Stepwise mutation of an antibody Fv against a PWI domain-containing protein

The target is a PWI domain-containing protein from Flavobacteriales.

Target sequence: MPSFVRPMFHYTKSVLEKVSFDVQLFKKELKKAIQSLLPYELEELRKWLLQFTTEKPELKPFVALIP

Starting Fv, with the heavy and light chains each numbered sequentially: VH: QVQLVQSGAEVKKPGASVKVSCKASGYTSTYAMINWVRQAPGQGLEWMGEIFLFNGSTYYDEKFQGRVTMTRDTSISTAYMELSRLRSDDTAVYYCARGKNFLLDDLEYWGQGTTVTVSS VL: DIQMTQSPSFLSASVGDRVTITCRASQSVRNDVAWYQQKPEKAPKRLIYKASNLDSGVPSRFSGSGSGTEFTLTISSLQPEDFATYYCQQADADPITFGQGTKLEIK

Here is the predicted structure of the unmutated complex.
Amino acid sequence: MPSFVRPMFHYTKSVLEKVSFDVQLFKKELKKAIQSLLPYELEELRKWLLQFTTEKPELKPFVALIP
Amino acid sequence: QVQLVQSGAEVKKPGASVKVSCKASGYTSTYAMINWVRQAPGQGLEWMGEIFLFNGSTYYDEKFQGRVTMTRDTSISTAYMELSRLRSDDTAVYYCARGKNFLLDDLEYWGQGTTVTVSS
Amino acid sequence: DIQMTQSPSFLSASVGDRVTITCRASQSVRNDVAWYQQKPEKAPKRLIYKASNLDSGVPSRFSGSGSGTEFTLTISSLQPEDFATYYCQQADADPITFGQGTKLEIK
């Protein structure tokens, strides 16, 4: 069942990781992801982001904005 | 209710600096992304940059890079915009503004504006 | 940077007229355009967001449309209180950018 997400979802995670050093770039890419991902993919993104930001306090507030 | 309240009018000489404050009140003010927009007399709106109150992260328009500094004081939910080496064409009303949340840049809430006059 | 080009720069019309203001983006901004009304000595007030969504409290005579690179603001029946300057703004990419404005005069 891990193949329910589209390849674009994995690309999106990769981009977010790459830009995680810069809050403004992260904001920009997260906004794009929220607009383009399917509801199930957004649920998976929220889970991933919660874990990804565990030790990234500058990015932790973004978890609450994923629908 | 979200409100943005700015500091009062300033008169400056060329070469000086000005620092304008913008106090955010209402819910979630700690996470606000405060945008600064200026308007010269009779002119349009010009975006200067933004600051994330949570951590102080900034993005400046290239036109202002090197002259603008945006800071914040989270204990009082206040953003600051400082513009240095002022010129007469920096005479403008300076607004702070924000979206509904910190991802959004379609600016729902605006401060009342701060008039900065730069004259010899 | 994405340039927003607004037309016309000045518009004179009578009460009851239908007016249309156009904004063109130099590249696609999807639907992420807002429209603002500004009256003299006041801060801008957002009317429309995401191209077509009317803000709460904005009269229904205001409407927005468009996507990609071309956007319009329409006032279906102009009222005396609609004397103002109108701005479009793209919110799709940093730096965010505004159109140069349209000053609407009521005859």
């Amino acid at each position: 069942m891990p193949s329910f997400v589209r390849p674009m979802f994995h690309y999106t995670k990769s981009v977010l990781e790459k830009v995680s050093f810069d809050v403004q770039l992260f904001k920009k890419e997260l906004k794009k992801a929220i607009q383009s991902l399917l509801p199930y993919e957004l649920e998976e993104l929220r889970k991933w982001l919660l874990q990804f930001t565990t030790e990234k306090p500058e990015l932790k507030p973004f978890v609450a904005l994923i629908p | 209710q979200v409100q943005l309240v700015q500091s009062g009018a300033e008169v400056k000489k060329p070469g000086a600096s000005v620092k304008v404050s913008c106090k955010a009140s209402g819910y979630t003010s700690t996470y606000a992304m405060i945008n600064w927009v200026r308007q010269a007399p009779g002119q349009g709106l010009e975006w200067m940059g933004e600051i994330f109150l949570f951590n102080g992260s900034t993005y400046y328009d290239e036109k202002f890079q090197g002259r603008v500094t945006m800071t914040r004081d989270t204990s009082i939910s206040t953003a600051y915009m400082e513009l240095s080496r002022l010129r007469s064409d920096d005479t403008a009303v300076y607004y702070c503004a924000r979206g509904k949340n910190f991802l959004l840049d379609d600016l729902e809430y605006w401060g009342q504006g701060t008039t900065v006059t730069v004259s010899s | 940077d994405i340039q927003m080009t607004q037309s016309p720069s000045f518009l004179s019309a009578s009460v009851g007229d239908r007016v249309t203001i156009t904004c063109r983006a130099s590249q696609s901004v999807r639907n992420d355009v807002a429209w603002y009304q500004q009256k003299p000595e006041k801060a801008p007030k957002r009317l429309i967001y995401k191209a077509s969504n009317l803000d709460s409290g904005v009269p229904s005579r205001f409407s927005g449309s468009g996507s990609g690179t071309e956007f319009t603001l329409t006032i279906s029946s102009l009222q005396p209180e609609d004397f103002a300057t109108y701005y479009c703004q793209q919110a799709d990419a940093d730096p965010i950018t505004f159109g140069q404005g349209t000053k609407l005069e009521i005859k």

All structures and binding outcomes described here come from prediction, and none has been measured.

The first step is heavy D105N. All told, this variant is predicted to bind the target more weakly than the starting design. Heavy Asp105, in CDR-H3, forms a salt bridge with target Lys27. Asparagine has nearly the same shape but no charge, so the loss of that attraction is a likely cause, although the variant cannot be placed reliably enough to read its contacts.

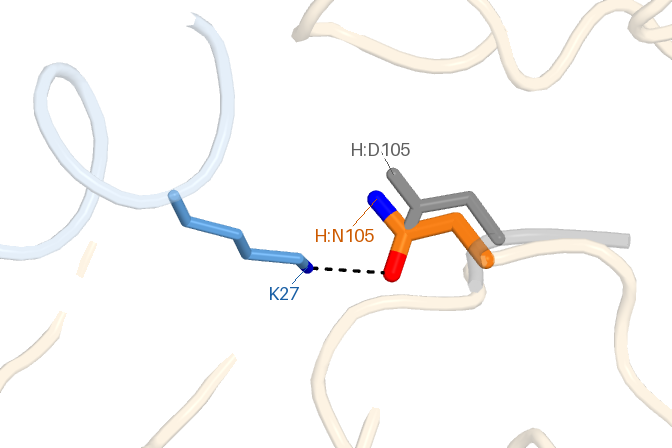
Heavy D105N beside target Lys27, with the old side chain in gray, the new one in orange and the target in blue. Here and below, any dashes link polar atoms that lie close in one sampled model; the text follows the consensus of the predictions, so the two can differ.

The modelled effect of heavy F102L, relative to the running best, is to reduce binding. Heavy Phe102, in CDR-H3, lies against a hydrophobic patch formed by target Pro61, Phe62 and Leu65. The smaller leucine may cover this patch less well in the starting design, but the variant yields no dependable binding geometry to check. Phenylalanine stays.

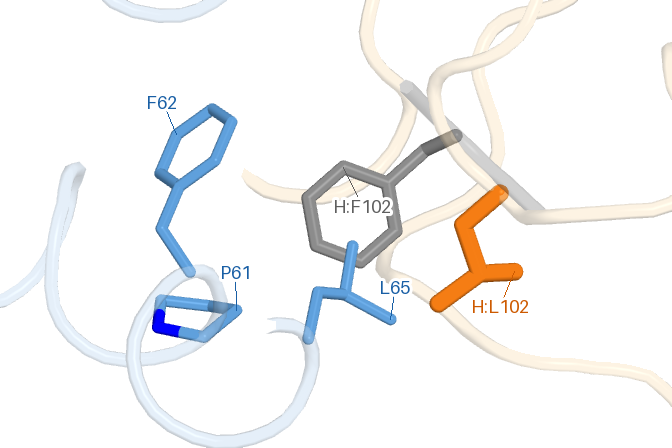
Heavy F102L, laid onto the earlier design's pose, with target Pro61, Phe62 and Leu65.

Incorporating heavy F54L is expected to reduce affinity sharply. Heavy Phe54, in CDR-H2, rests on target Glu58 and Pro61, whereas the position of the leucine variant on the target is uncertain. Flat aromatic rings often pack well against proline, and a branched aliphatic side chain may be a poor substitute. The starting design remains the running best.

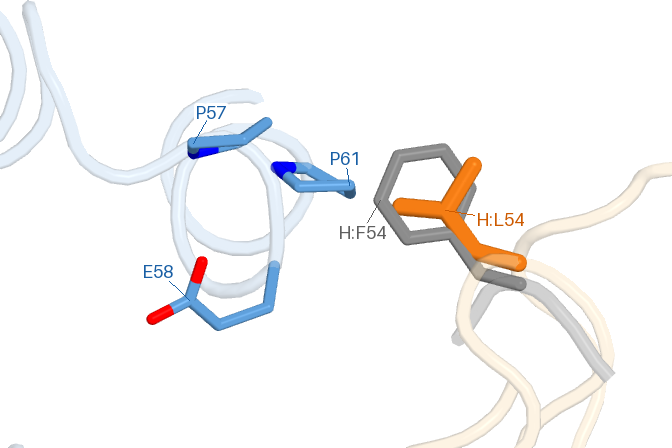
Heavy F54L with target Pro57, Glu58 and Pro61.

Versus the running best, the heavy M33F variant is predicted to be the stronger binder. Heavy Met33, in CDR-H1, touches target Gln24 and Lys27. Phenylalanine keeps both contacts and adds target Val23, while heavy Leu103 gains packing against target Lys31. The broader, more rigid ring appears to cover this face of the helix more fully. The mutation is carried forward.

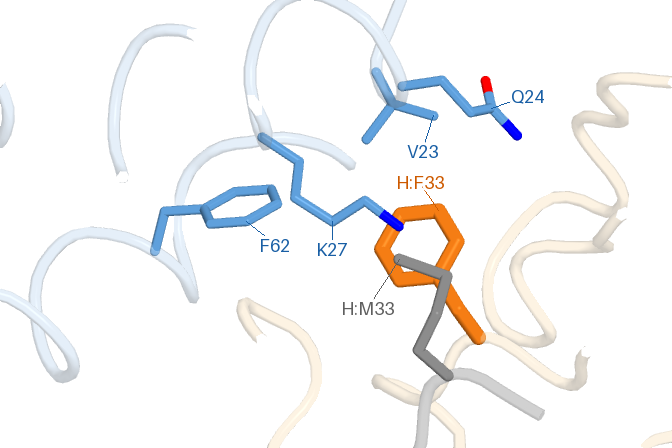
Heavy M33F with target Val23, Gln24, Lys27 and Phe62.

For light D94E, the computation gives weaker binding to the target. In the running best, light Asp94 of CDR-L3 pairs with target Lys28. Glutamate, one methylene longer, pairs with target Lys27 instead. Target Lys28 also loses its bonds to heavy Asp105 and the light Ala91 backbone, and heavy Leu103 leaves target Leu30. New packing between light Arg30 and target Gln35 apparently does not compensate, so aspartate is kept.

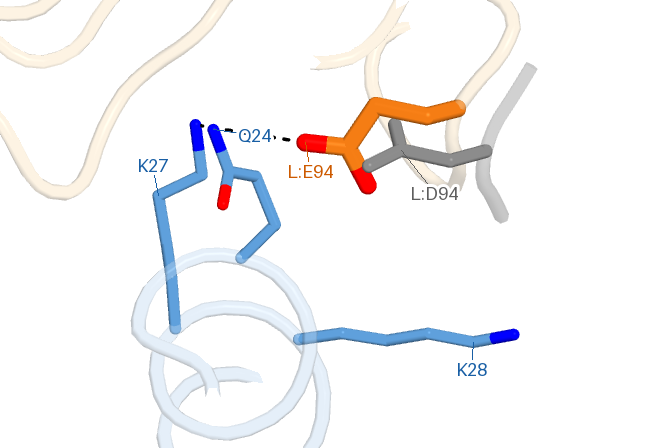
Light D94E with target Gln24, Lys27 and Lys28.

The next step repeats heavy D105N, now with heavy Phe33 present. All told, the variant binds more weakly in the model and is set aside. Aspartate forms salt bridges with target Lys27 and Lys28, while asparagine makes only a hydrogen bond to Lys27. Light Ala91 and Asp94 also release target Lys28, and heavy Leu103 loses target Leu30. The charge seems to help organize the surrounding contacts.

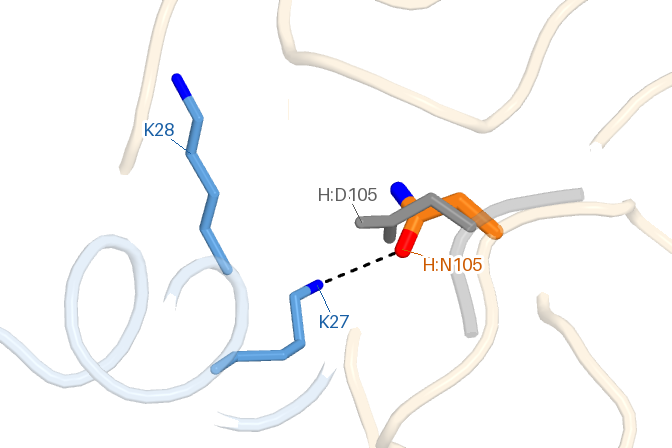
Heavy D105N with target Lys27 and Lys28.

What heavy F102L does on the current running best is improve predicted binding. Phenylalanine contacts target Pro61, Phe62 and Leu65, whereas leucine here contacts only Phe62, and heavy Leu103 loses its packing against target Lys27. These losses do not explain the gain. The same mutation was unfavorable before heavy M33F, which suggests that the two positions influence each other. Heavy F102L is carried forward.

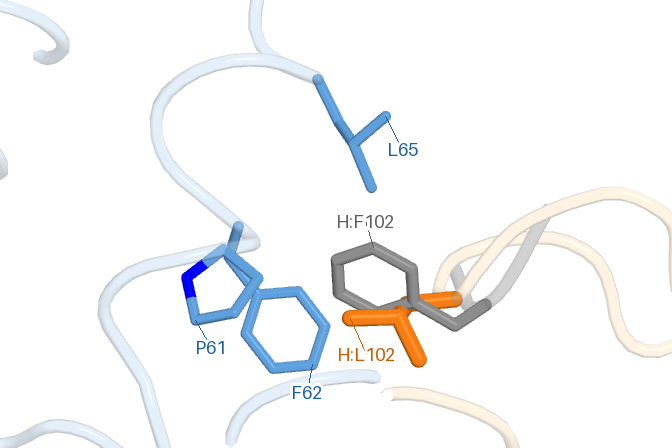
Heavy F102L with target Pro61, Phe62 and Leu65.

Incorporating heavy F54M is predicted to lower affinity. Heavy Phe54 now lies against target Pro57 and Glu58, both in a loop, and methionine reaches the same residues, so the contacts alone do not account for the difference. Together with the leucine result, this suggests that the site prefers a rigid aromatic face to a merely hydrophobic side chain. The mutation is dropped.

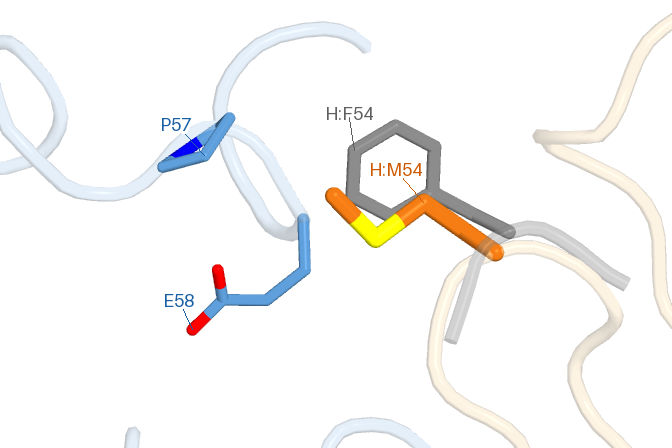
Heavy F54M with target Pro57 and Glu58.

Versus the running best, the light D32I variant is modelled as a much weaker binder. Light Asp32, in CDR-L1, forms a salt bridge with target Lys31. Isoleucine makes no lasting contact with the target, and the hydrogen bond from light Arg30 to target Gln35 also disappears. Replacing a lysine's charged partner with a nonpolar group is probably costly, and aspartate is retained.

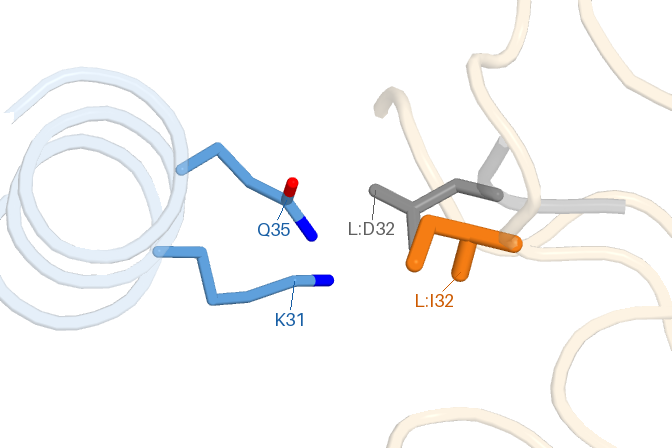
Light D32I with target Lys31 and Gln35.

The computed result for heavy L102Y is far weaker binding. Heavy Leu102 sits against target Phe62, and no trustworthy arrangement of the complex emerges with tyrosine. A larger ring tipped with a polar hydroxyl may fit this hydrophobic patch badly, though there are no reliable contacts to confirm it. Leucine remains in the running best.

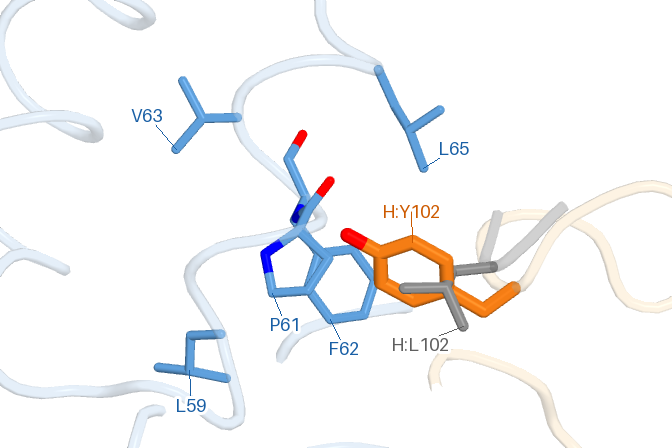
Heavy L102Y, laid onto the earlier design's pose, with target residues including Pro61, Phe62 and Leu65.

All told, the heavy L107F variant is predicted to bind the target more strongly. Neither leucine nor phenylalanine at this CDR-H3 position touches the target consistently. The changes appear elsewhere, as heavy Phe33 gains packing against target Phe62 and heavy Asp105 against target Lys27. The larger side chain may act indirectly, supporting the binding loops from within the antibody. The mutation joins heavy M33F+F102L in the running best.

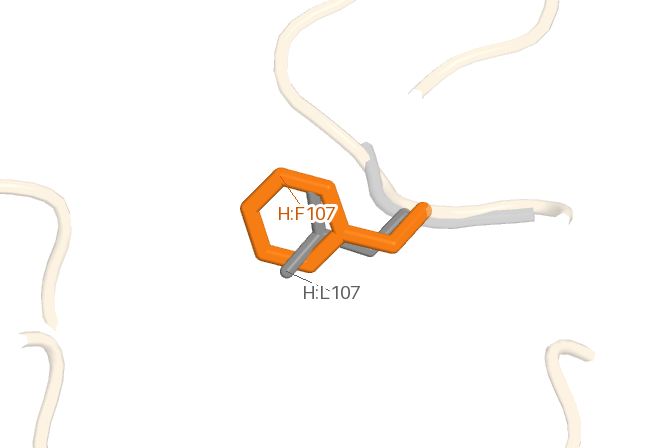
Heavy L107F, with no target residue near enough to be drawn.

The effect of heavy F33Q, relative to the running best, is a large reduction in predicted binding. Heavy Phe33 spans target Val23, Gln24, Lys27 and Phe62, while glutamine only grazes Lys27. Heavy Ser57 loses its hydrogen bonds to target Gln24, and heavy Phe52 trades target Glu58 for Gln24. A flexible polar side chain seems unable to fill the ring's place, and the mutation is not kept.

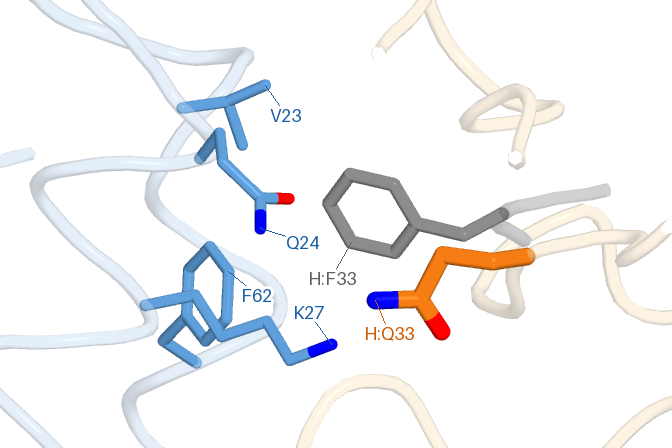
Heavy F33Q with target Val23, Gln24, Lys27 and Phe62.

Incorporating heavy D105Y is expected to reduce affinity greatly. Heavy Asp105 by now forms salt bridges with target Lys27, Lys28 and Lys31. Tyrosine packs against and hydrogen-bonds to target Lys27 but brings no charge to the cluster, and its bulk may disturb its neighbors. Heavy Ser57 loses a hydrogen bond to target Gln24, heavy Leu103 leaves target Lys31, and light Arg30 leaves target Lys32. The running best is unchanged.

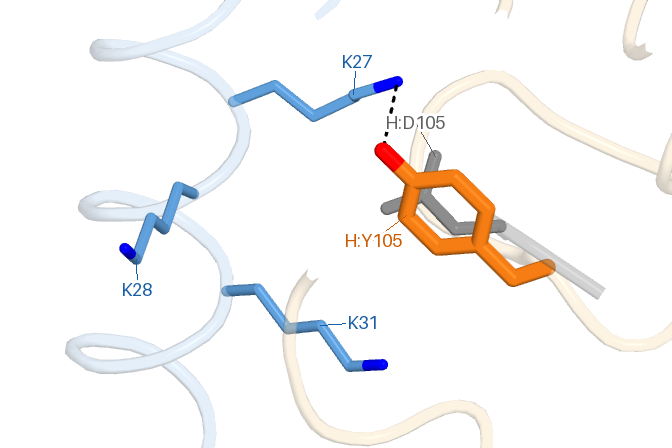
Heavy D105Y with target Lys27, Lys28 and Lys31.

Versus the running best, the heavy F33E variant is predicted to be by far the weaker binder. Glutamate forms a salt bridge with target Lys27 and a hydrogen bond to Gln24, but gives up the ring's contacts with target Val23 and Phe62. Heavy Ser57 and Tyr59 each lose a contact with target Gln24, and heavy Leu103 loses target Lys31, although light Asp32 gains a hydrogen bond to target Gln35. New polar bonds apparently cannot replace the nonpolar packing, so phenylalanine stays.

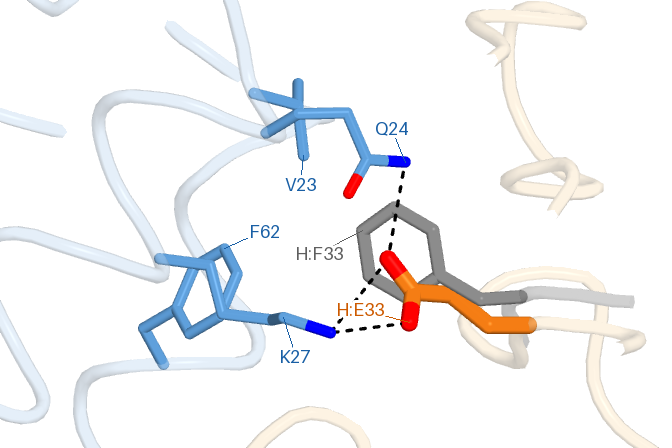
Heavy F33E with target Val23, Gln24, Lys27 and Phe62.

For heavy Y31E, computed binding is essentially unaltered. Heavy Tyr31, in CDR-H1, hydrogen-bonds to the backbone of target Pro57 and leans on target Pro61. Glutamate keeps only the Pro61 contact, which suggests that the hydrogen bond contributes little. With no clear gain, the running best retains tyrosine.

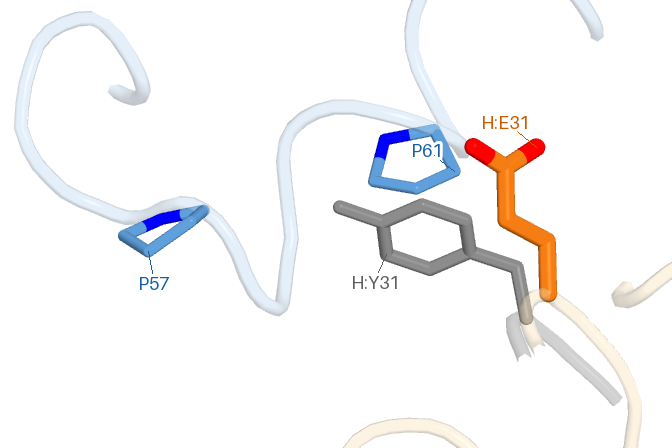
Heavy Y31E with target Pro57 and Pro61.

All told, the heavy D105T variant is modelled to bind more weakly. The aspartate's salt bridges give way to marginal contacts with target Lys27 and Lys31. Heavy Leu103 shifts from target Lys31 to Lys27, light Asp32 replaces light Asn31 in bonding to target Gln35, and light Ala91 loses target Lys28. Threonine, asparagine and tyrosine differ in shape but are all neutral, pointing to lost charge as their shared defect. Aspartate is kept.

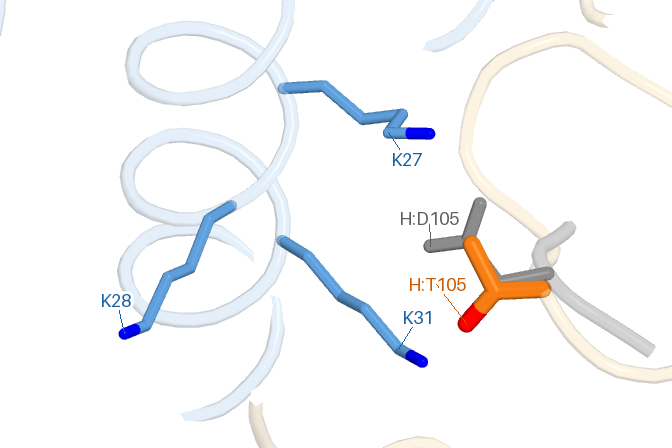
Heavy D105T with target Lys27, Lys28 and Lys31.

What light A91Y does to predicted binding is reduce it. Light Ala91, in CDR-L3, makes backbone hydrogen bonds to target Lys28 and Lys31, and tyrosine keeps only the latter. Heavy Phe33 loses target Phe62, heavy Asp105 loses its packing against target Lys27, and heavy Leu103 moves from target Lys31 to Lys27. Although light Asp32 gains a hydrogen bond to target Gln35, the added bulk seems to unsettle the interface, and alanine stays.

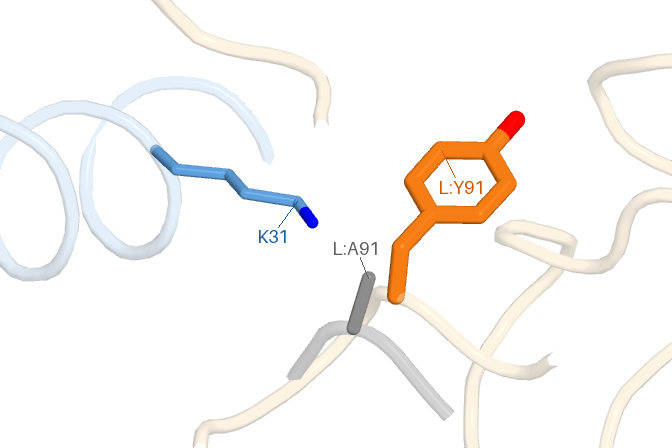
Light A91Y with target Lys31.

Incorporating heavy L102V is not expected to alter affinity appreciably. In the current running best, heavy Leu102 reaches target Pro61, Phe62 and Leu65. The shorter valine keeps Pro61 and Phe62, so contact with target Leu65 from this position appears dispensable. Leucine is retained.

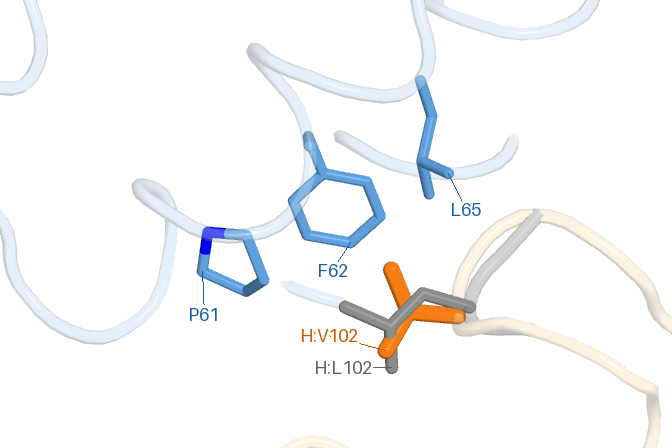
Heavy L102V with target Pro61, Phe62 and Leu65.

The best design overall is heavy M33F+F102L+L107F with the light chain unchanged. It is predicted to bind far better than the starting design, and its interface is modelled with confidence.

Final sequence: VH: QVQLVQSGAEVKKPGASVKVSCKASGYTSTYAFINWVRQAPGQGLEWMGEIFLFNGSTYYDEKFQGRVTMTRDTSISTAYMELSRLRSDDTAVYYCARGKNLLLDDFEYWGQGTTVTVSS VL: DIQMTQSPSFLSASVGDRVTITCRASQSVRNDVAWYQQKPEKAPKRLIYKASNLDSGVPSRFSGSGSGTEFTLTISSLQPEDFATYYCQQADADPITFGQGTKLEIK

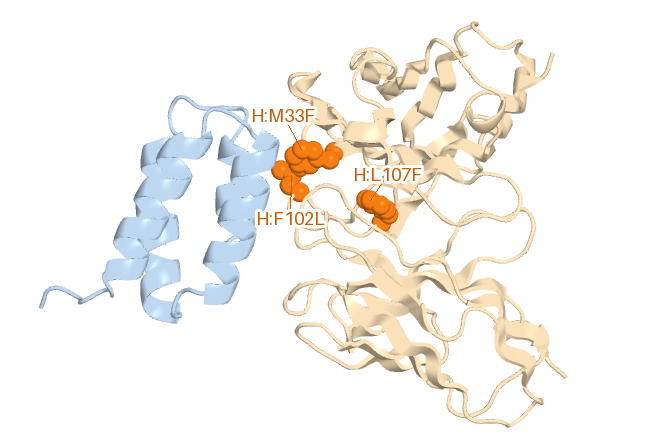
The whole final complex, with the target in pale blue, the binder in pale orange and the side chains of heavy M33F+F102L+L107F as orange spheres.

The predictions favor a binder that meets target Lys27, Lys28 and Lys31 with short acidic side chains, namely heavy Asp105, light Asp32 and light Asp94. A small residue at light position 91 suits the backbone hydrogen bonds to the same cluster. On the nonpolar side, they favor phenylalanine at heavy position 33, spanning target Val23 and Phe62, and at heavy position 54, against target Pro57 and Glu58. With heavy Phe33 present, heavy position 102 prefers an aliphatic side chain near target Phe62, and valine serves about as well as leucine in the final design. Phenylalanine at heavy position 107 appears to help indirectly, while heavy position 31 tolerates glutamate.

The predictions disfavor neutral replacements for heavy Asp105 or light Asp32, a longer acid at light position 94, and tyrosine at light position 91 or heavy position 102. They also disfavor aliphatic replacements for heavy Phe54 and polar replacements for heavy Phe33, even when the polar residue forms a new salt bridge.